# Side-chain preferences of a nanobody against an OmpA-like domain

The target is an OmpA-like domain-containing protein from Verrucomicrobia subdivision 6.

Target sequence: MRVEGHTDSDPIASVLAQYYPTNWELSTARAAAAVRTLQATGMVPAERLAAVGYGDSHPVAPNDTVEGKAKNRRVEIIFKPIPKP

Starting nanobody, numbered sequentially along the chain: QVQLVESVGGLVQPGDSLRLSCAASGPGVNDYSIAWFRQVPGKEREFVSHIDGESLLEYADSVEGRFTISRDSAKRTVYLQMNTLAPEDTAAYYCAAGPPFIINWYLAEYYDSWGQGTLVTVSS

Modelled complex:
């Protein structure tokens, strides 16, 4: 299971930049938070989880509207096929 | 930086509901995590609820099932719906903003900005 984090295109606020310098770090942290939540359920083993950040590079809506930016601030869960021996 | 304004609280009866709002302003406000804390005079602030991103939600055990946190990013506002209120819910309620996606969301020290607080009184 691959957990993909995304952001809108807004620059990181200066106060938050000490934690997340760019949307790459923020998107990756978003994915990691979702992985921790999934792992805490006990329903998905850790070896089947991966967190990936895409920054703002994969928008699903326009970044010039409030509604579009809200849709881009998201996590996507991708089910990976089980590799065959 | 981020400024937070809580809605007016109130005096209610046991079993009543009340909704608090936390209006946030400032640069990047929708990226912040938002939490509610409450404080009874003479006691430390107690974690109530937390929202991160659009849908990562946490609740203190004492309020889970009765309280609901939600976020409206278009209005830059976080809501705390408090149902089935009891006298032990009487407190000053504070909203707070901090860095998103941290593991210690329940600790007040990780929140950089705080509202002035609003009093909720549930009669005994």
């Amino acid at each position: 299971m691959r957990v993909e984090g995304h952001t809108d295109s807004d620059p990181i606020a200066s106060v938050l930049a000490q934690y997340y310098p760019t949307n790459w770090e923020l998107s990756t942290a978003r994915a990691a938070a979702a992985v921790r939540t999934l792992q805490a359920t006990g329903m998905v083993p850790a070896e089947r989880l991966a967190a990936v950040g895409y920054g703002d590079s994969h928008p699903v809506a326009p970044n010039d509207t409030v509604e579009g930016k809200a849709k881009n601030r998201r996590v996507e869960i991708i089910f990976k096929p089980i590799p065959k021996p | 930086q981020v400024q937070l304004v809580e809605s007016v609280g109130g005096l209610v009866q046991p079993g009543d509901s009340l909704r608090l709002s936390c209006a946030a302003s400032g640069p990047g406000v929708n990226d912040y995590s938002i939490a509610w804390f409450r404080q009874v005079p003479g006691k430390e602030r107690e974690f109530v609820s937390h929202i991160d991103g659009e849908s990562l939600l946490e609740y203190a055990d004492s309020v889970e099932g009765r309280f609901t946190i939600s976020r409206d990013s278009a209005k830059r506002t976080v809501y705390l719906q408090m149902n089935t209120l009891a006298p032990e819910d009487t407190a000053a309620y504070y909203c707070a903003a901090g860095p998103p996606f941290i593991i210690n969301w329940y600790l007040a020290e990780y929140y950089d900005s705080w509202g002035q607080g609003t009093l909720v009184t549930v009669s005994s």

All structures and binding effects described here are computed rather than measured, and may be mistaken.

## Step 1: P99->V

For P99->V, predicted binding to the target is higher. In the binder's CDR3, P99 rests against target Y19. Valine keeps that contact and adds target Y20, while binder L56 gains a contact with target A34. A branched hydrophobic side chain plausibly fits these neighbouring aromatic rings better. The variant becomes the parent.

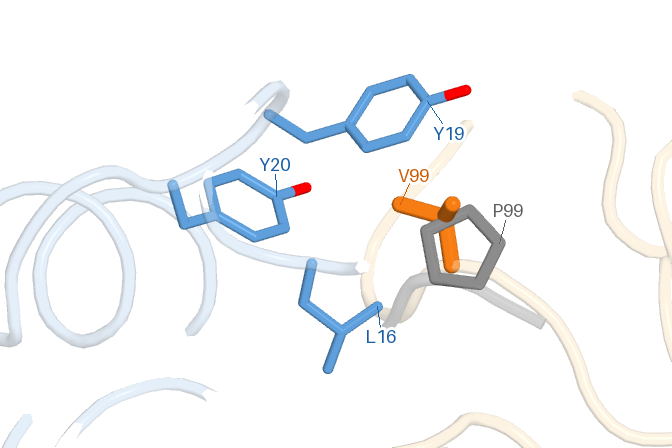
P99->V beside target L16, Y19 and Y20, with the old side chain in gray, the new one in orange and target residues in blue. Here and below, any dashes link polar atoms that lie close in one sampled model; a bond that most other predictions lack is treated as absent in the text.

## Step 2: P100->Y

For the P100->Y variant, we'd expect binding to be far weaker than the parent's. P100, also in CDR3, lies against target L16 and Y20 and makes a backbone hydrogen bond to Y20. With tyrosine, no reliable complex is predicted. Proline's compact ring may hold the loop in the shape these contacts require, and it is retained.

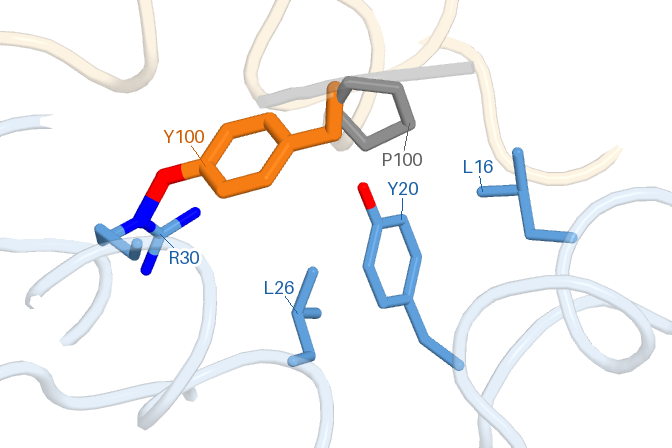
P100->Y with target L16, Y20, L26 and R30.

## Step 3: P100->I

Our model suggests that P100->I severely hinders recognition of the target. Isoleucine is smaller than tyrosine and could in principle cover target L16 and Y20, yet it too yields no dependable pose. Hydrophobicity alone seems insufficient, which points to proline's shape or backbone constraint.

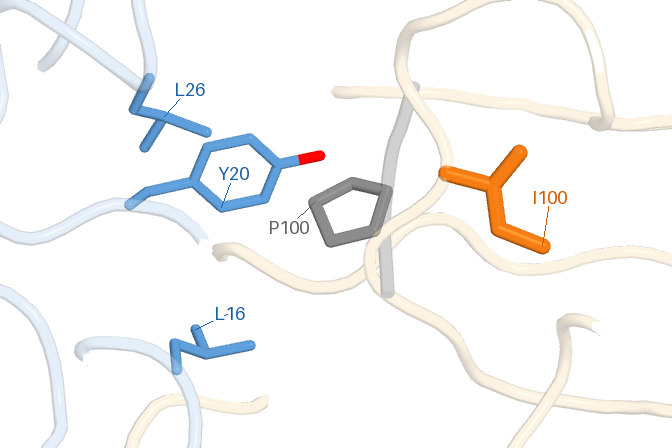
P100->I with target L16, Y20 and L26.

## Step 4: Y32->F, P100->A and F101->W

Here Y32->F, P100->A and F101->W together are predicted to lower binding sharply. In the parent, Y32 of CDR1 touches target L16. F101 of CDR3 sits among the target's helical residues L26, A29, R30 and A33, with its backbone hydrogen-bonded to R36. The variant cannot be placed with confidence. Tryptophan may crowd this site and alanine may loosen the loop, but their effects cannot be separated.

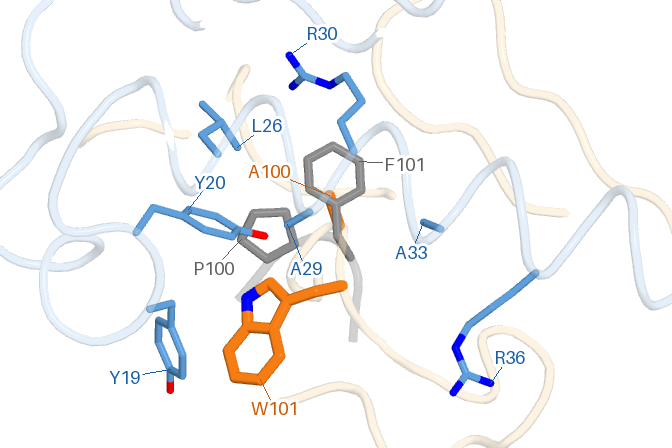
F101->W and P100->A with target Y19, Y20, L26, A29, R30, A33 and R36.

## Step 5: E54->L

For E54->L, computed binding to the target is much lower. E54 in CDR2 forms a salt bridge with R73, in a loop of the target. Leucine offers no charge to pair with the arginine, a likely reason why no credible binding mode emerges. The parent keeps its glutamate.

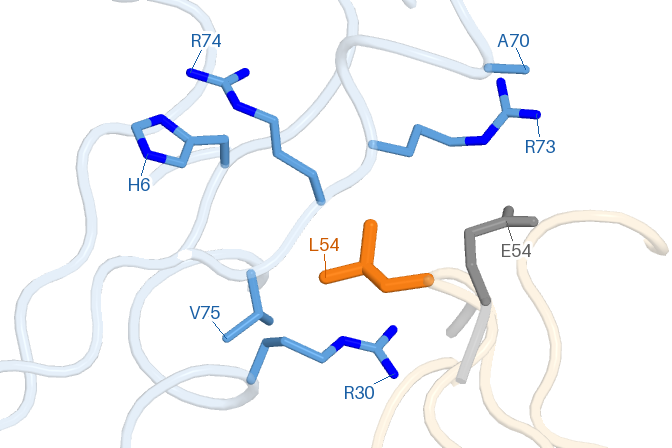
E54->L with target R73 and nearby R30, A70 and V75.

## Step 6: E54->Q

For the E54->Q variant, we'd expect much weaker binding than the parent's. Glutamine preserves glutamate's approximate size and can form hydrogen bonds, but the modelled complex is again unreliable. This close comparison suggests that the negative charge facing target R73 is what matters.

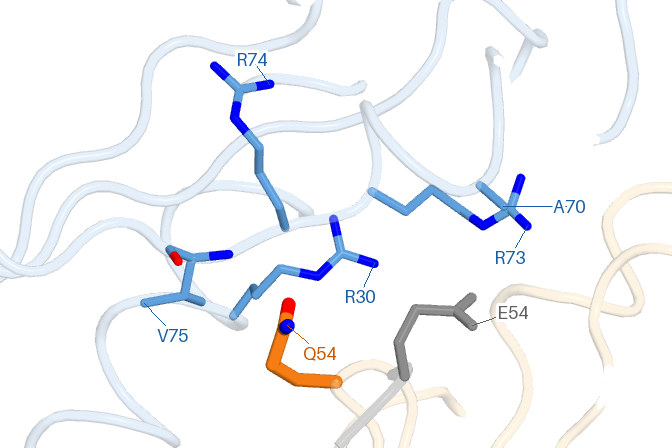
E54->Q with target R30, A70, R73 and V75.

## Step 7: G28->R, D31->G and Y32->H

Our model suggests that combining G28->R, D31->G and Y32->H in CDR1 greatly hinders recognition. In the parent, G28 grazes target A13, D31 lies near the similarly charged target D8, and Y32 meets target L16. Removing D31 might relieve repulsion, but histidine is a more polar partner for leucine, and arginine adds bulk where glycine had none. With no trustworthy pose, the cause remains open, and none of these mutations is kept.

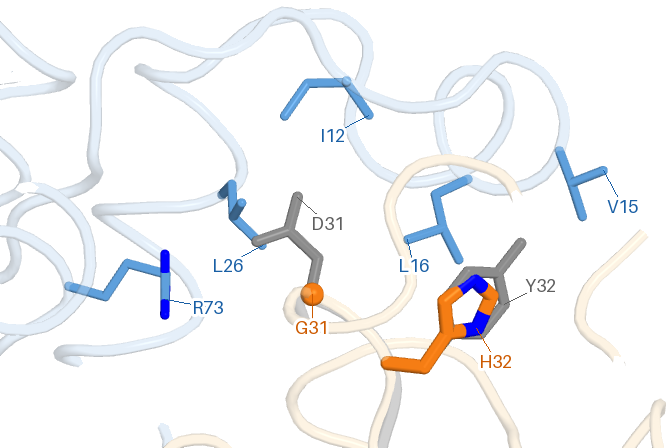
D31->G and Y32->H, laid onto the parent's pose, with target V15, L16 and R73.

## Step 8: Y32->F, E58->D and I103->P

Here Y32->F, E58->D and I103->P together raise predicted binding. Where tyrosine contacted target L16, F32 also reaches A13 and V15, a nonpolar patch that plausibly suits a ring without a hydroxyl. In CDR2, E58 only brushed target T37, and the shorter D58 makes no consistent contact. In CDR3, P103 lies against target R36 as isoleucine did.

F32 shows the clearest gain in contacts, although the improvement belongs to the set, which is carried forward whole. Its presence here also suggests that the loss in step 4 arose from the CDR3 mutations.

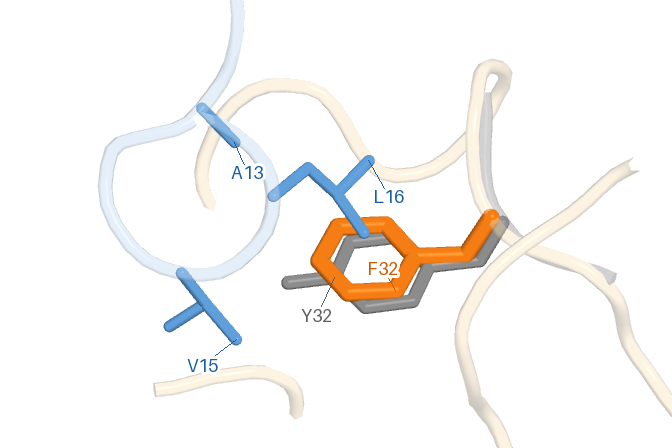
Y32->F with target A13, V15 and L16.

## Step 9: E54->M

For E54->M, predicted binding is far lower. In the current parent, E54 both leans against target R73 and forms the salt bridge. Methionine's long, flexible chain could conceivably supply the packing but cannot supply the charge. Like the other neutral replacements, it leaves the complex without a well-defined arrangement.

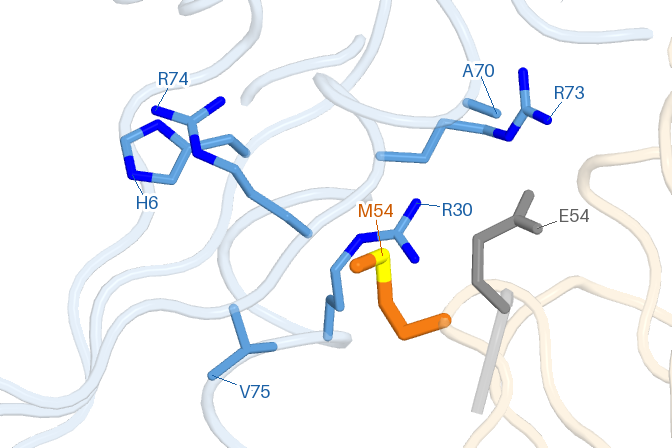
E54->M, laid onto the parent's pose, with target R30, A70, R73 and V75.

## Step 10: L56->I

For the L56->I variant, we'd expect binding to be stronger than the parent's. By this stage L56 in CDR2 contacts target A34, whereas isoleucine spans both A33 and A34. The two side chains have the same volume, so branching closer to the backbone probably gives a better fit to the shallow surface these alanines form on the helix. I56 joins the parent.

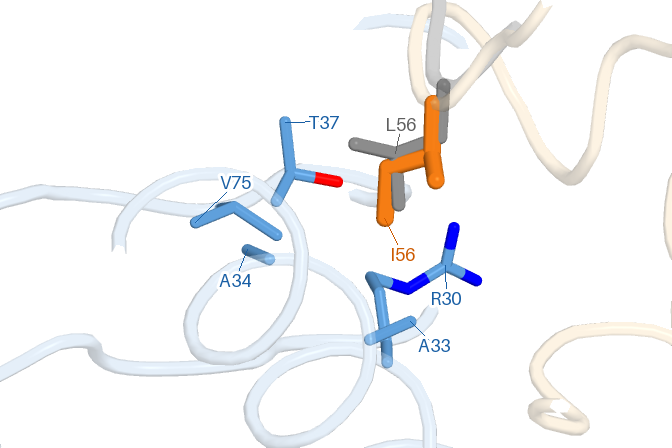
L56->I with target A33, A34 and nearby R30 and T37.

## Step 11: E54->K, V99->I and P100->L

Our model suggests that E54->K, V99->I and P100->L jointly impair recognition to a large degree, leaving no convincing pose. Lysine puts a positive charge where the salt bridge to target R73 was, and leucine replaces the proline against target L16 and Y20. Either could account for the result, given the earlier single mutations. Little can therefore be inferred about isoleucine beside target Y19 and Y20.

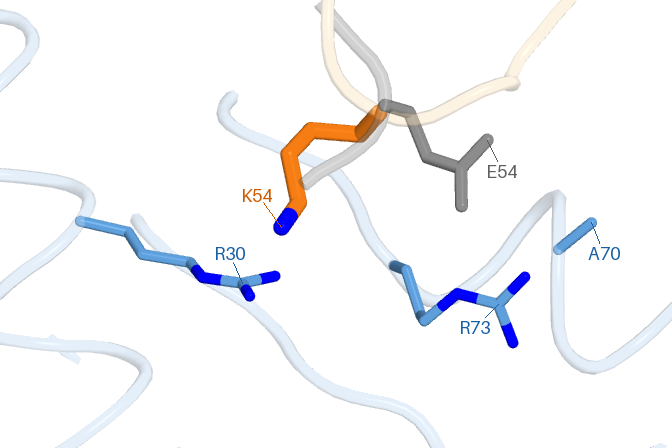
E54->K with target R30, A70 and R73.

## Step 12: F32->N, I56->V and V99->W

Here F32->N, I56->V and V99->W are predicted to reduce binding heavily. Asparagine brings a polar amide to the target's A13, V15 and L16 patch, valine offers less surface to target A33 and A34, and tryptophan may be too large beside target Y19 and Y20. These are possibilities only, since the variant's placement is uncertain. The parent stands.

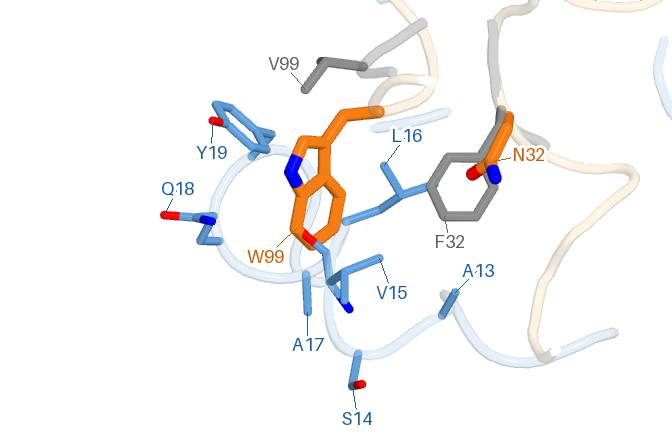
V99->W and F32->N, laid onto the parent's pose, with target A13, V15, L16 and Y19.

## Step 13: F101->I, I102->V and P103->Y

For F101->I, I102->V and P103->Y in CDR3, computed binding is much lower, and no reliable complex forms in the model. The variant gives up the aromatic ring among target L26, A29, R30 and A33, and the proline against target R36. I102 only skims target Y20 and R36, so shortening it seems the least likely cause, though it is not tested alone.

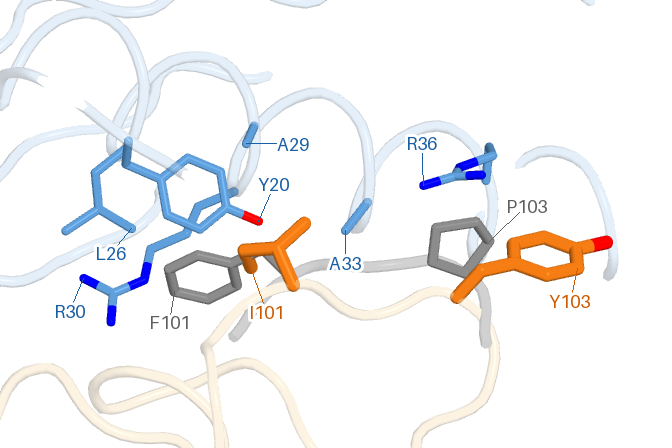
F101->I and P103->Y with target L26, A29, R30, A33 and R36.

## Step 14: F101->L

For the F101->L variant, we'd expect far weaker binding than the parent's. Leucine retains the contacts with target A29, R30 and A33 and the backbone hydrogen bond to R36, but no longer reaches L26. Binder V99 also loses target Y20, and binder P103 loses target R36. The phenyl ring thus appears both to fill its own site and to position the surrounding loop, so F101 stays.

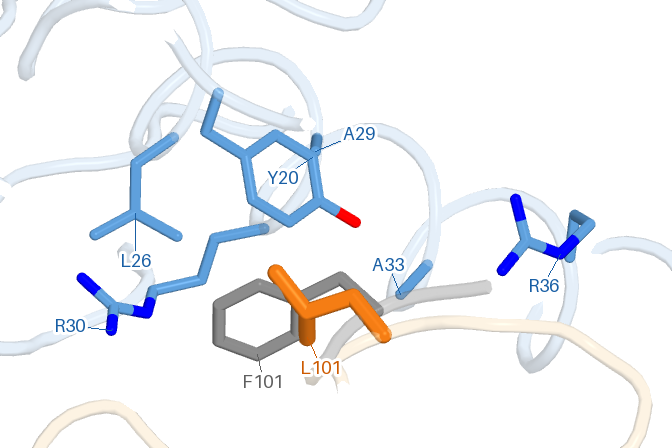
F101->L with target Y20, L26, A29, R30, A33 and R36.

## Step 15: F32->N, I56->V and I102->L

Our model suggests that F32->N, I56->V and I102->L together strongly hinder recognition. As in step 12, no dependable pose is found, this time with V99 intact and only a conservative exchange at the peripheral I102. The shared mutations are the likelier cause, through poorer coverage of target A13, V15 and L16, of target A33 and A34, or of both patches.

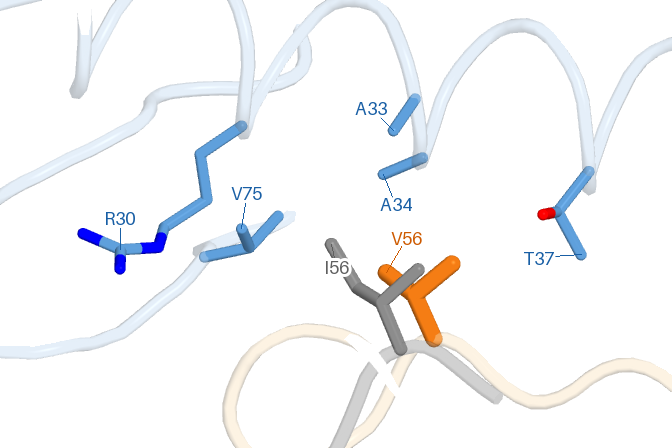
I56->V with target A33, A34 and nearby R30 and T37.

## Step 16: D31->G, F32->V and I102->V

Here D31->G, F32->V and I102->V lower predicted binding considerably, and the pose becomes uncertain. Valine is nonpolar but may be too short to span target A13, V15 and L16 as F32 does, while I102 has little contact to lose. As in step 7, any benefit of removing the charge near target D8 is obscured by the accompanying mutations. The set is dropped.

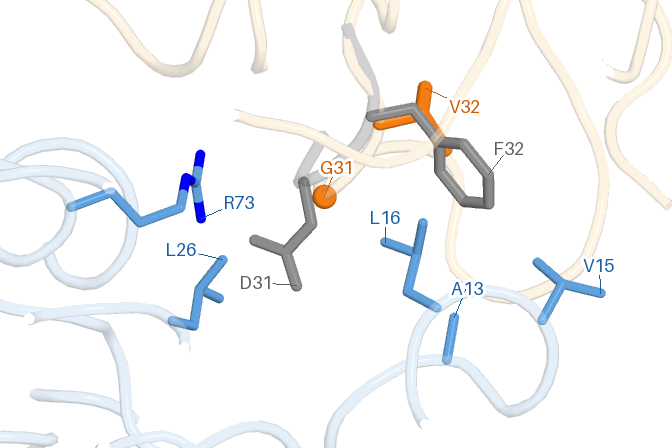
F32->V and D31->G, laid onto the parent's pose, with target A13, V15, L16 and R73.

## Step 17: P27->I, E54->T and F101->G

For P27->I, E54->T and F101->G, predicted binding is far lower, with no credible placement on the target. P27 in CDR1 makes only glancing contact with target A13. Threonine, however, cannot form the salt bridge to target R73, and glycine vacates the site among target L26, A29, R30 and A33. Earlier steps suggest that either loss could suffice.

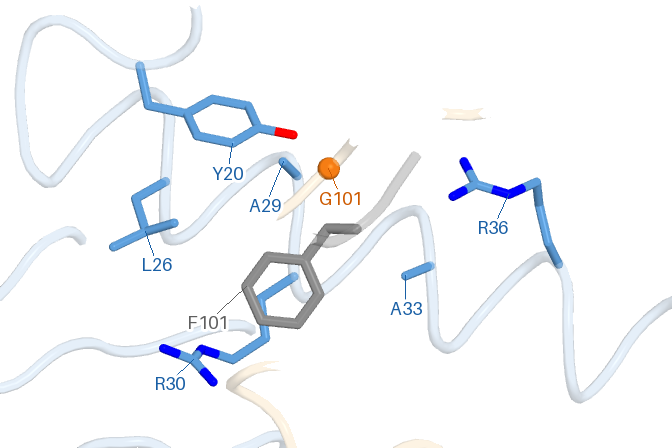
F101->G, laid onto the parent's pose, with target L26, A29, R30, A33 and R36.

## The resulting design and what the target favors

The best design is the parent from step 10, carrying Y32->F, L56->I, E58->D, P99->V and I103->P. It is predicted to bind far better than the starting nanobody, and its interface is modelled with confidence.

Final sequence: QVQLVESVGGLVQPGDSLRLSCAASGPGVNDFSIAWFRQVPGKEREFVSHIDGESILDYADSVEGRFTISRDSAKRTVYLQMNTLAPEDTAAYYCAAGVPFIPNWYLAEYYDSWGQGTLVTVSS

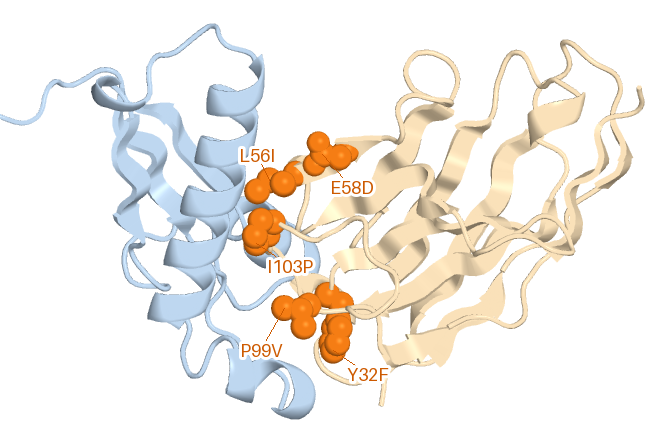
The whole final complex, with the target in pale blue, the binder in pale orange and side chains that differ from the start as orange spheres.

The predictions favor a closely fitted hydrophobic surface alongside a charge pair. CDR3 carries much of the interface, with valine at 99 against target Y19 and Y20, proline at 100 against target L16 and Y20, and phenylalanine at 101 among target L26, A29, R30 and A33. In CDR2, they favor glutamate at 54 to pair with target R73, which binder N30 and framework S73 also contact, and isoleucine at 56 over target A33 and A34. Phenylalanine at 32, on target A13, V15 and L16, and proline at 103, on target R36, are supported only in combination with each other and D58. Whether binder D31 carries a cost near target D8 remains unresolved.

The predictions argue most clearly against removing the negative charge at 54, replacing the proline at 100 or shrinking the ring at 101. Less directly, they disfavor small or polar residues at 32. Even among nonpolar side chains, the modelled target distinguishes closely by shape.